# An antibody Fv against the RRP5 S1 domain

The starting design was an antibody Fv modelled against the S1 motif domain of the rRNA biogenesis protein RRP5 from Arabidopsis thaliana.

Target sequence: GMVTKAKVISVDTFGAIVQFSGGLKAMCPLRHMSEFEVTKPRKKFKVGAELVFRVLGCKSKRITVTYK

Starting design: VH: QVQLVESGGGVVRPGRSLRLSCAASGFTFSSHAMNWVRQAPGKGLEWVAYISPDGKEIYYRDSVKGRFTISRDDSKNTLYLQMNSLRTEDTAVYYCARSRKSSHKEFSPINFMEVWGLGTTVTVSS VL: DIVMTQSPLSLSVTPGEPASISCRSSQSLEYEDFLIILDWYLQKPGHSPQLLIYLDMFQFSGVPDRFSGSGSGTEYTLKISRVEAEDVGVYYCMQSLQYPLTFGQGTKLEIK

Predicted complex (target, then binder):
């Protein structure tokens, strides 16, 4: 549920990897990059952009976020 | 719509050759890594070969090295598998599959097969 | 080569009941302490394989929420919270951490 800023560090067709100010990384799966179908994820998110995400969960050191 | 369609399968005797083709449509073929995966009758999936988007990284399972050649022609949106010196144990349905090679070196192992073709059957028997 | 071992190899489930399929790897599939390079596929009878779960826990596009993945180290699990008739087929785990890419033996899921 937490809403926080993270920096986009990589974008691929399966989603984006982002990094919080504390250095922890999270996965934003493709389906969580928009309410709508994302066909060109590199145009949706730019590497280096600081965006606001909601944390969906943390499981075995892996954090998942949504931009929806 | 994204589609992969294999062709070129058939029935051949051991020692002969076949060339499989995989026609791609509905996506930018040149930006994706491609694989061949086979399935012997009644058996599980077995990865055969991989080719990177730019064609510079190619890997094979050991049992086909030196006999099979994976290649791609991006101008025709087509993936190939040249199969020489065929053996009875090469008998299988052959699938082509589109995967991702991560564009970032830090995440280079991300390589799952997101789109699969319909398969083409190769039977090697005497 | 990384050996992938699935259990059970066959599973018969009453519609509406949960199902769980295990996959064990001969070495850790963890990468950079962040990613798990393990994917799940379903091959329905008479069909090509289709991707269900990528990187251990992420549902591929169009995959129902009743499918979930989890695991760590060398032990991984695919769960179906409520099995439906359309879920029948053979389930495979696959690692792509290193070449050759390797699949588990498959787990056949049937409806009782």
């Amino acid at each position: 549920g937490m809403v926080t800023k993270a920096k986009v560090i990589s974008v691929d067709t399966f989603g984006a990897i982002v990094q919080f100010s504390g250095g922890l990384k999270a996965m934003c799966p493709l389906r969580h990059m928009s309410e709508f179908e994302v066909t060109k994820p590199r145009k949706k998110f730019k590497v280096g952009a600081e965006l606001v995400f909601r944390v969906l969960g943390c499981k075995s050191k892996r954090i998942t976020v949504t931009y929806k | 719509q994204v589609q992969l369609v294999e062709s070129g399968g058939g029935v051949v005797r051991p020692g002969r050759s076949l060339r499989l083709s995989c026609a791609a449509s509905g996506f930018t073929f040149s930006s994706h890594a491609m694989n061949w995966v086979r399935q012997a009758p009644g058996k599980g999936l077995e990865w055969v070969a991989y080719i990177s988007p730019d064609g510079k990284e190619i890997y094979y399972r050991d049992s086909v090295k030196g006999r099979f050649t994976i290649s791609r022609d991006d101008s025709k949106n087509t993936l190939y598998l040249q199969m020489n010196s065929l053996r009875t144990e090469d008998t299988a349905v052959y699938y082509c599959a589109r995967s991702r090679k991560s564009s970032h070196k830090e995440f280079s192992p991300i390589n799952f097969m997101e789109v699969w073709g319909l398969g083409t059957t190769v039977t090697v028997s005497s | 080569d990384i050996v992938m071992t699935q259990s059970p190899l066959s599973l018969s489930v009453t519609p509406g009941e949960p199902a769980s399929i295990s996959c064990r790897s001969s070495q850790s599939l963890e990468y950079e302490d962040f990613l798990i390079i393990l994917d799940w596929y379903l091959q329905k009878p008479g069909h090509s394989p289709q991707l269900l779960i990528y990187l251990d826990m992420f549902q591929f596009s169009g995959v129902p929420d009743r499918f979930s993945g989890s695991g760590s180290g060398t032990e991984y699990t695919l769960k179906i919270s409520r099995v439906e008739a359309e879920d029948v087929g053979v389930y495979y785990c696959m690692q792509s951490l290193q070449y050759p890419l390797t699949f588990g033996q498959g787990t056949k899921l049937e409806i009782k």

Heavy CDR-H3 lay over target Asp12, Thr13 and Phe14, while light CDR-L1 and CDR-L2 covered the strands bearing target Ile17, Met27 and Arg62. Binder residues are marked heavy or light, and numbering is sequential along each chain. All structures and binding outcomes were computed predictions, untested by experiment. Each mutant was compared with the template, the best design up to that point.

## Light Asp56Pro

The light Asp56Pro mutant's predicted engagement with the target faded, and the template stayed. The CDR-L2 aspartate had formed a salt bridge with target Arg62. The mutant could not be placed reliably, but proline removes the charge and restricts the backbone, and either could have mattered.

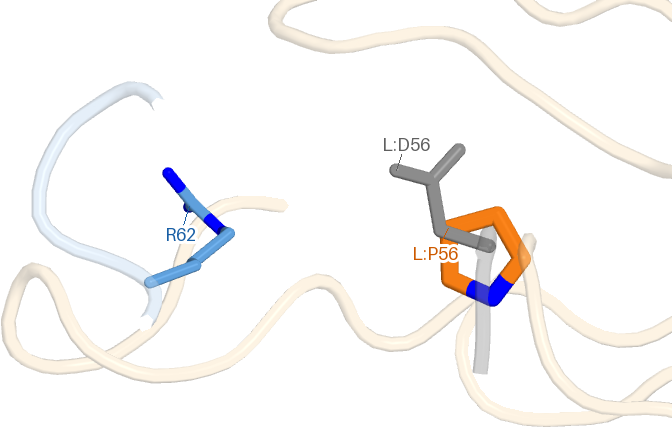
Light Asp56Pro beside target Arg62, with the old side chain gray, the new one orange and the target blue. These views use one predicted model apiece and draw its polar contacts as dashes; the discussion ignores those that don't recur across predictions.

## Heavy Ser103Leu

Predicted binding with heavy Ser103Leu improved, and this mutant became the template. In CDR-H3, leucine gave up serine's side-chain hydrogen bonds to target Asp12 and Arg42 but packed against both and Thr13, keeping the backbone bond to Asp12. Heavy Lys101 and His104 gained backbone bonds to the target, while heavy Glu106 lost its salt bridge to target Lys25. The loop probably sat more snugly overall.

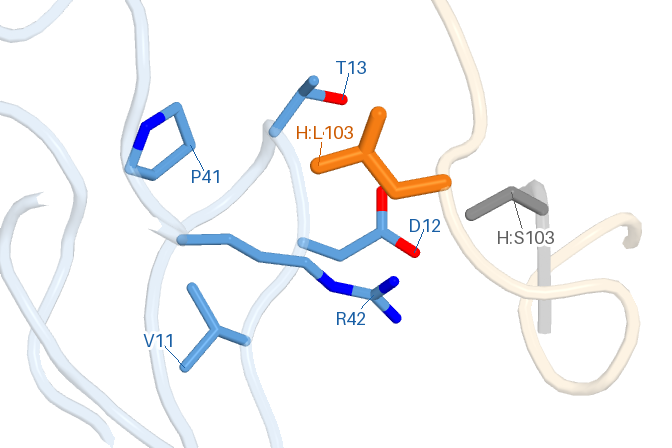
Heavy Ser103Leu near target Asp12, Thr13 and Arg42, with the old binder laid onto the new pose.

## Heavy His104Asn

As I read the prediction, heavy His104Asn was a gain for binding, and it was carried forward. Asparagine kept histidine's backbone bond to target Asp12 and added hydrogen bonds to Asp12, Arg42 and the Val11 backbone. Its compact amide, both donor and acceptor, apparently suited this polar patch.

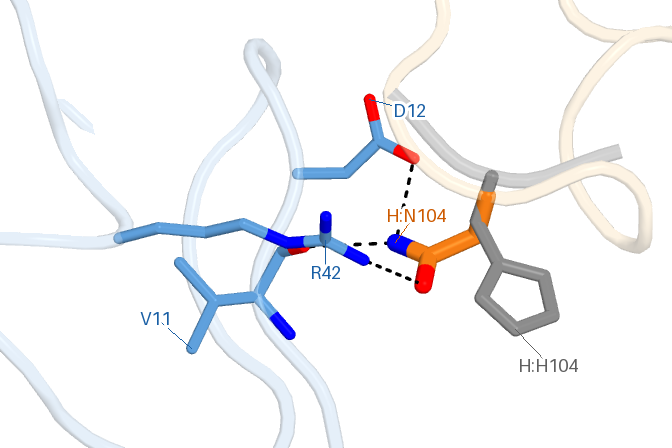
Heavy His104Asn with target Val11, Asp12 and Arg42.

## Heavy Arg100Lys

Modelled engagement fell sharply with heavy Arg100Lys, which was dropped. In the template, this CDR-H3 arginine formed a salt bridge with target Asp12, hydrogen-bonded to Thr13 and lay against Phe14. Lysine only touched Thr13, suggesting that charge alone could not replace the flat guanidinium group.

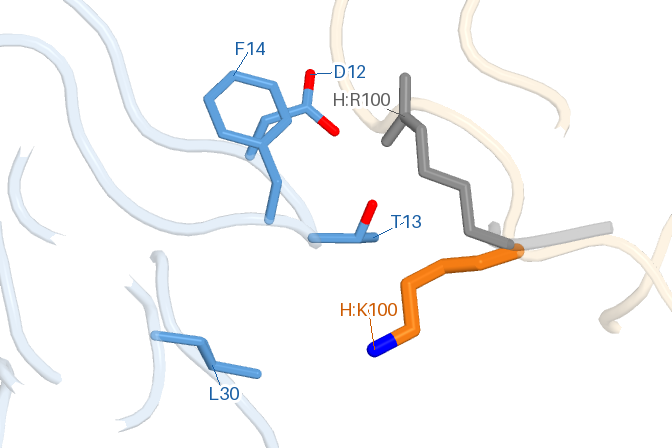
Heavy Arg100Lys with target Asp12, Thr13 and Phe14.

## Light Leu55Val

Predicted binding with light Leu55Val worsened greatly, so leucine stayed. This CDR-L2 residue had rested against target Phe14. The shorter, beta-branched valine may have fallen short of the ring, though no dependable pose was available to show it.

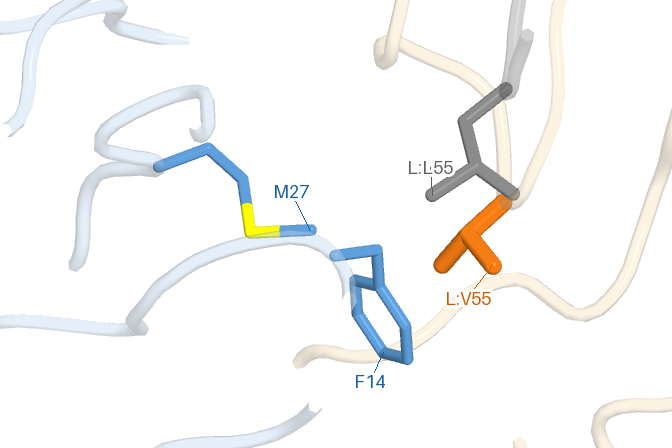
Light Leu55Val with target Phe14 and Met27.

## Light Met57Glu

Light Met57Glu was a computed gain for binding and joined the template. Methionine had by then been touching target Lys59. Glutamate instead lay along target Arg62 and formed a salt bridge with it, while light Gly69 gained a backbone bond to Lys59. An acid in CDR-L2 plausibly complemented this basic patch.

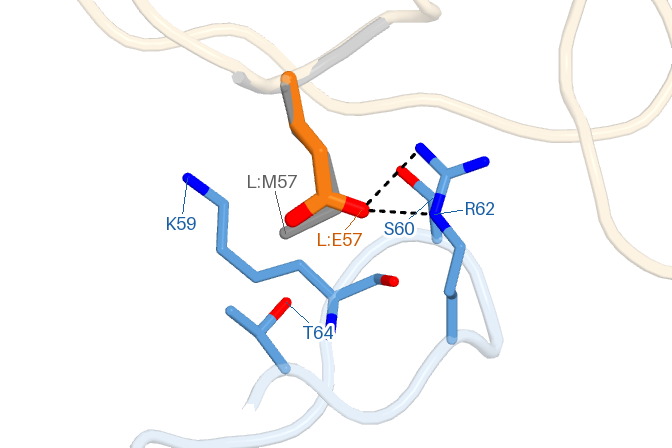
Light Met57Glu with target Lys59, Ser60 and Arg62.

## Light Phe34Trp

The light Phe34Trp mutant's predicted engagement weakened, and phenylalanine was retained in CDR-L1. Tryptophan preserved contacts with target Ile17, Ala26 and Arg62 but lost Lys25 and Met27. The bond from light Gly69 to target Lys59 also disappeared. The larger ring may have fitted these strands less evenly.

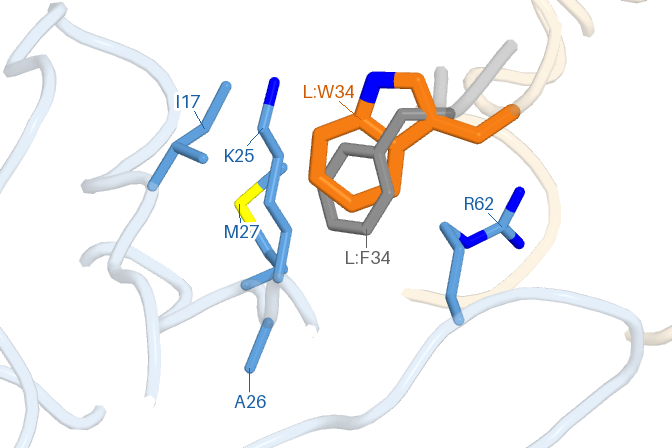
Light Phe34Trp with target Ile17, Lys25, Ala26, Met27 and Arg62.

## Heavy Phe112Trp

Modelled binding with heavy Phe112Trp worsened, leaving the template unchanged. Either ring met target Phe14, but in the mutant heavy Ile110 lost its own contact with Phe14, and heavy Asn104 lost its hydrogen bond to target Arg42. The extra bulk may have displaced these CDR-H3 neighbours.

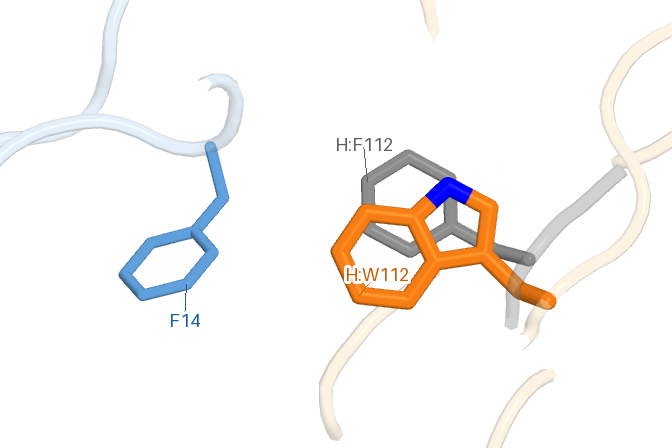
Heavy Phe112Trp beside target Phe14.

## Heavy Lys101Tyr

To my eye, heavy Lys101Tyr was a large predicted loss for binding, and it was set aside. Lysine had made a backbone bond to target Thr13, whereas tyrosine only grazed Asp12. Heavy Leu103 also lost its packing against both residues and its backbone bond to target Arg42, which suggested a wider shift of the loop.

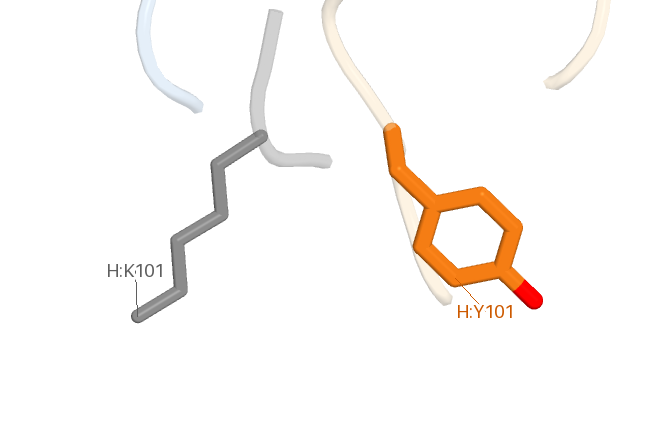
Heavy Lys101Tyr, with the old binder laid onto the new pose and no target residue near enough to draw.

## Heavy Arg100Leu

The heavy Arg100Leu mutant's computed engagement dropped steeply, so arginine remained. Leucine touched target Thr13 but could not supply arginine's salt bridge or hydrogen bond, and it missed Phe14. Heavy Ser102 gained a hydrogen bond to target Asp12, apparently too little compensation, as heavy Asn104 and Phe107 each lost a contact there.

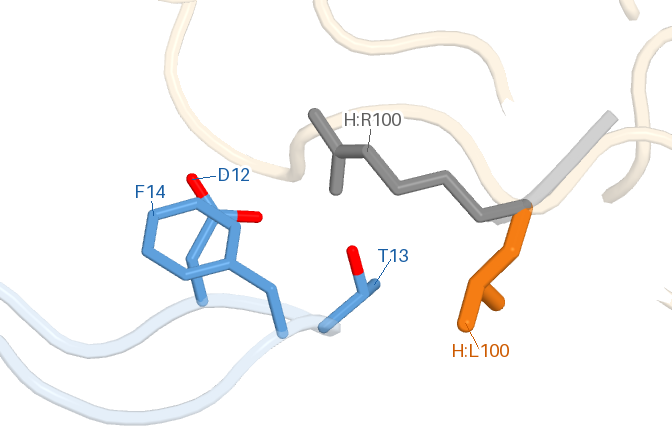
Heavy Arg100Leu with target Asp12, Thr13 and Phe14.

## Heavy Ile110Phe

Predicted binding with heavy Ile110Phe became far worse, and the edit was discarded. Both side chains packed against target Phe14 from CDR-H3, so the contacts did not explain the result.

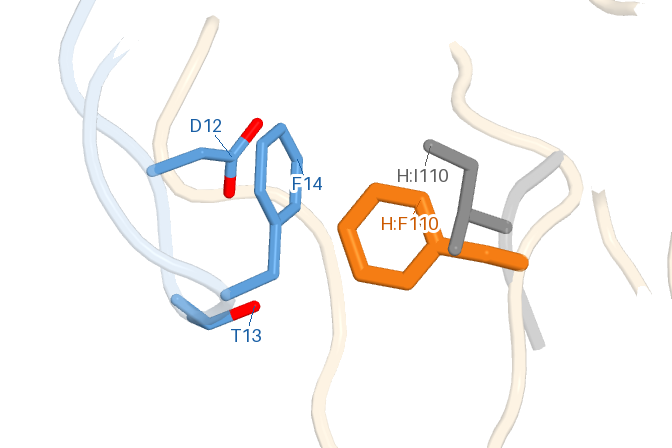
Heavy Ile110Phe with target Asp12, Thr13 and Phe14.

## Light Glu57Arg

Light Glu57Arg was a major loss for modelled binding, and glutamate stayed. The edit replaced the salt-bridge partner of target Arg62 with a like charge. Repulsion was a plausible cause, although the mutant's placement was too uncertain to confirm it.

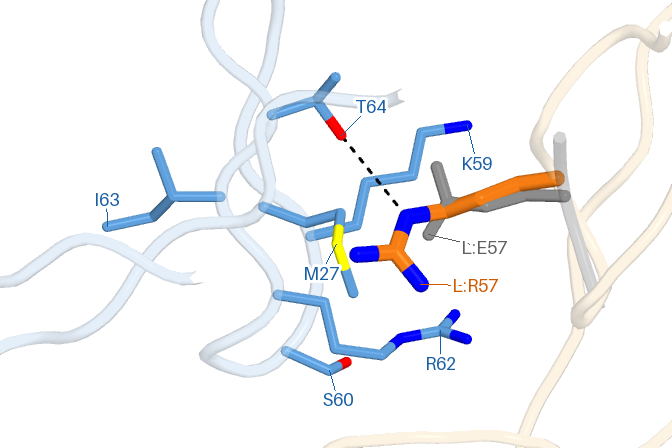
Light Glu57Arg with target Lys59, Ser60, Arg62 and Thr64.

## Heavy Arg100Tyr

The heavy Arg100Tyr mutant's predicted engagement faded severely, and it was not kept. Tyrosine retained the packing against target Phe14 but lost the bonds to Asp12 and Thr13. Like lysine and leucine, it seemed to do only part of arginine's job.

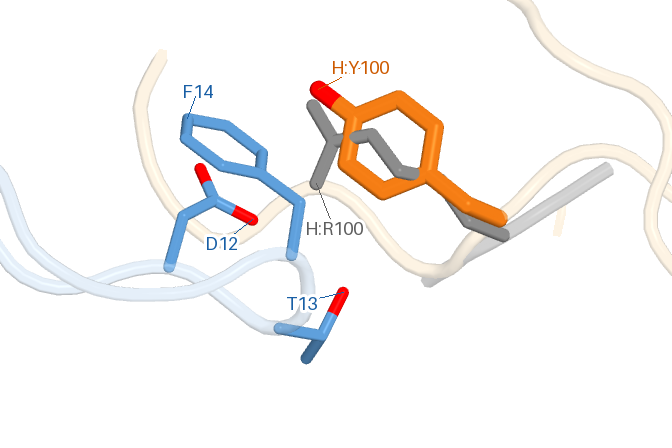
Heavy Arg100Tyr with target Asp12, Thr13 and Phe14.

## Heavy Leu103Ser

Computed binding with heavy Leu103Ser, a return to the starting residue, worsened greatly, so leucine remained. It had packed against target Asp12, Thr13 and Arg42, with backbone bonds to Asp12 and Arg42. The serine mutant gave no trustworthy pose, consistent with leucine helping to seat the loop.

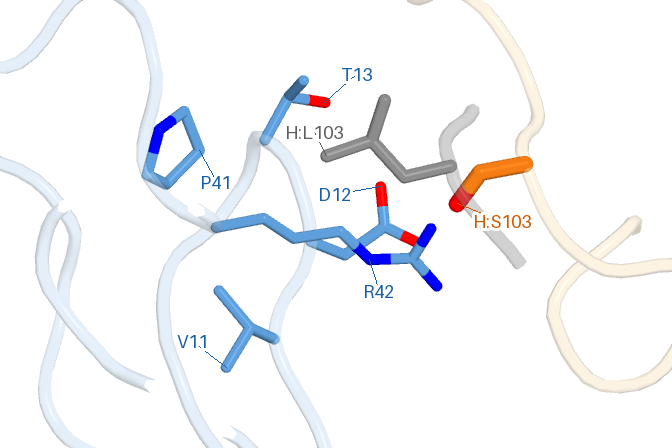
Heavy Leu103Ser near target Asp12, Thr13 and Arg42, with the mutant laid onto the template's pose.

## Heavy Asn104Lys

In my reading, heavy Asn104Lys was a large predicted loss for binding, and the template stood. Lysine kept the backbone bond to target Asp12 and touched Arg42, but asparagine's side-chain bonds to Val11, Asp12 and Arg42 vanished. A positive charge beside Arg42 may have added to the cost.

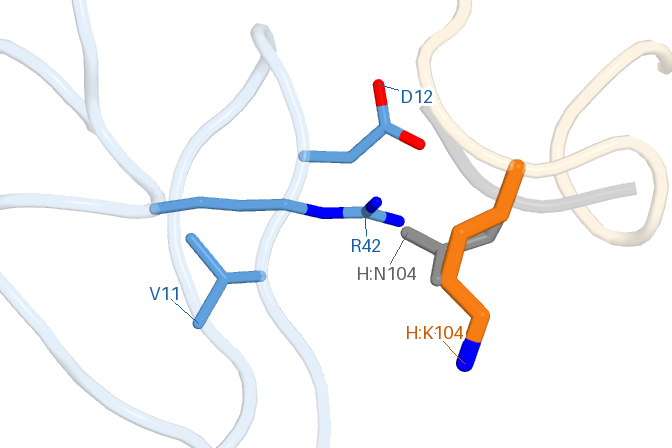
Heavy Asn104Lys with target Val11, Asp12 and Arg42.

## Light Phe58Leu

The light Phe58Leu mutant's modelled engagement declined, and phenylalanine was kept in CDR-L2. Leucine still met target Met27 and Pro29 but no longer reached Arg62. The aromatic ring probably spanned this surface better.

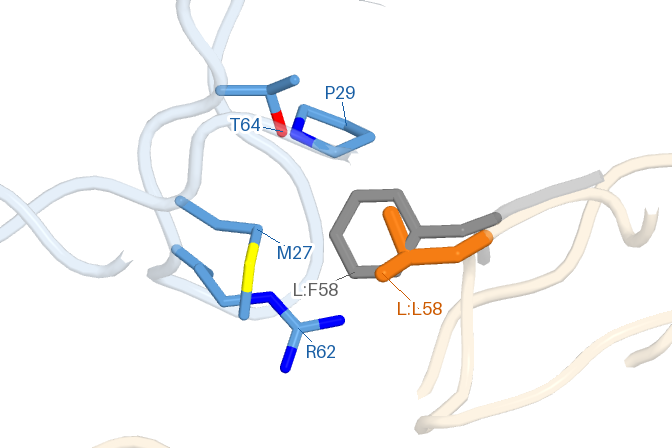
Light Phe58Leu with target Met27, Pro29, Arg62 and Thr64.

## Heavy Ser103Leu and His104Asn with light Met57Glu

The best design carried these three edits. Its predicted binding was far better than that of the start, and its interface was modelled with moderate confidence.

Final design: VH: QVQLVESGGGVVRPGRSLRLSCAASGFTFSSHAMNWVRQAPGKGLEWVAYISPDGKEIYYRDSVKGRFTISRDDSKNTLYLQMNSLRTEDTAVYYCARSRKSLNKEFSPINFMEVWGLGTTVTVSS VL: DIVMTQSPLSLSVTPGEPASISCRSSQSLEYEDFLIILDWYLQKPGHSPQLLIYLDEFQFSGVPDRFSGSGSGTEYTLKISRVEAEDVGVYYCMQSLQYPLTFGQGTKLEIK

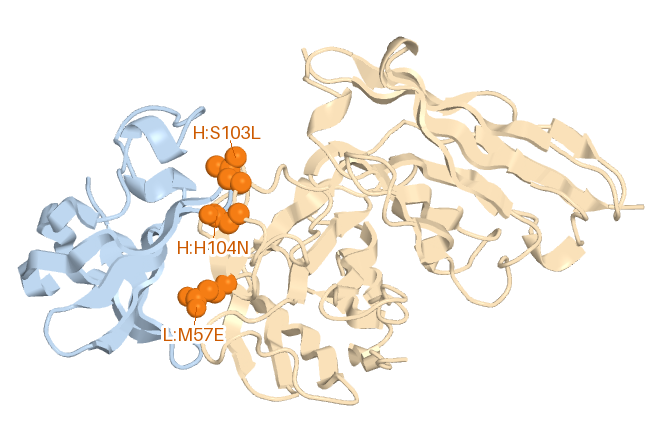
The whole final complex, with the target pale blue, the binder pale orange and side chains that differ from the start as orange spheres.

Around target Asp12, Thr13 and Arg42, the predictions favored arginine at heavy 100, leucine for packing at heavy 103 and a small hydrogen-bonding amide at heavy 104. Around target Phe14, they favored the existing hydrophobic shapes of heavy Ile110, heavy Phe112 and light Leu55. At target Arg62 and Met27, they favored an acid at light 57 for the salt bridge and phenylalanines at light 34 and 58 for packing.

They disfavored every replacement tried for heavy Arg100, tyrosine at heavy 101, proline at light 56, and positive charge at heavy 104 or light 57. Size appeared to matter in both directions: larger side chains fared worse at heavy 110, heavy 112 and light 34, as did smaller ones at heavy 103, light 55 and light 58.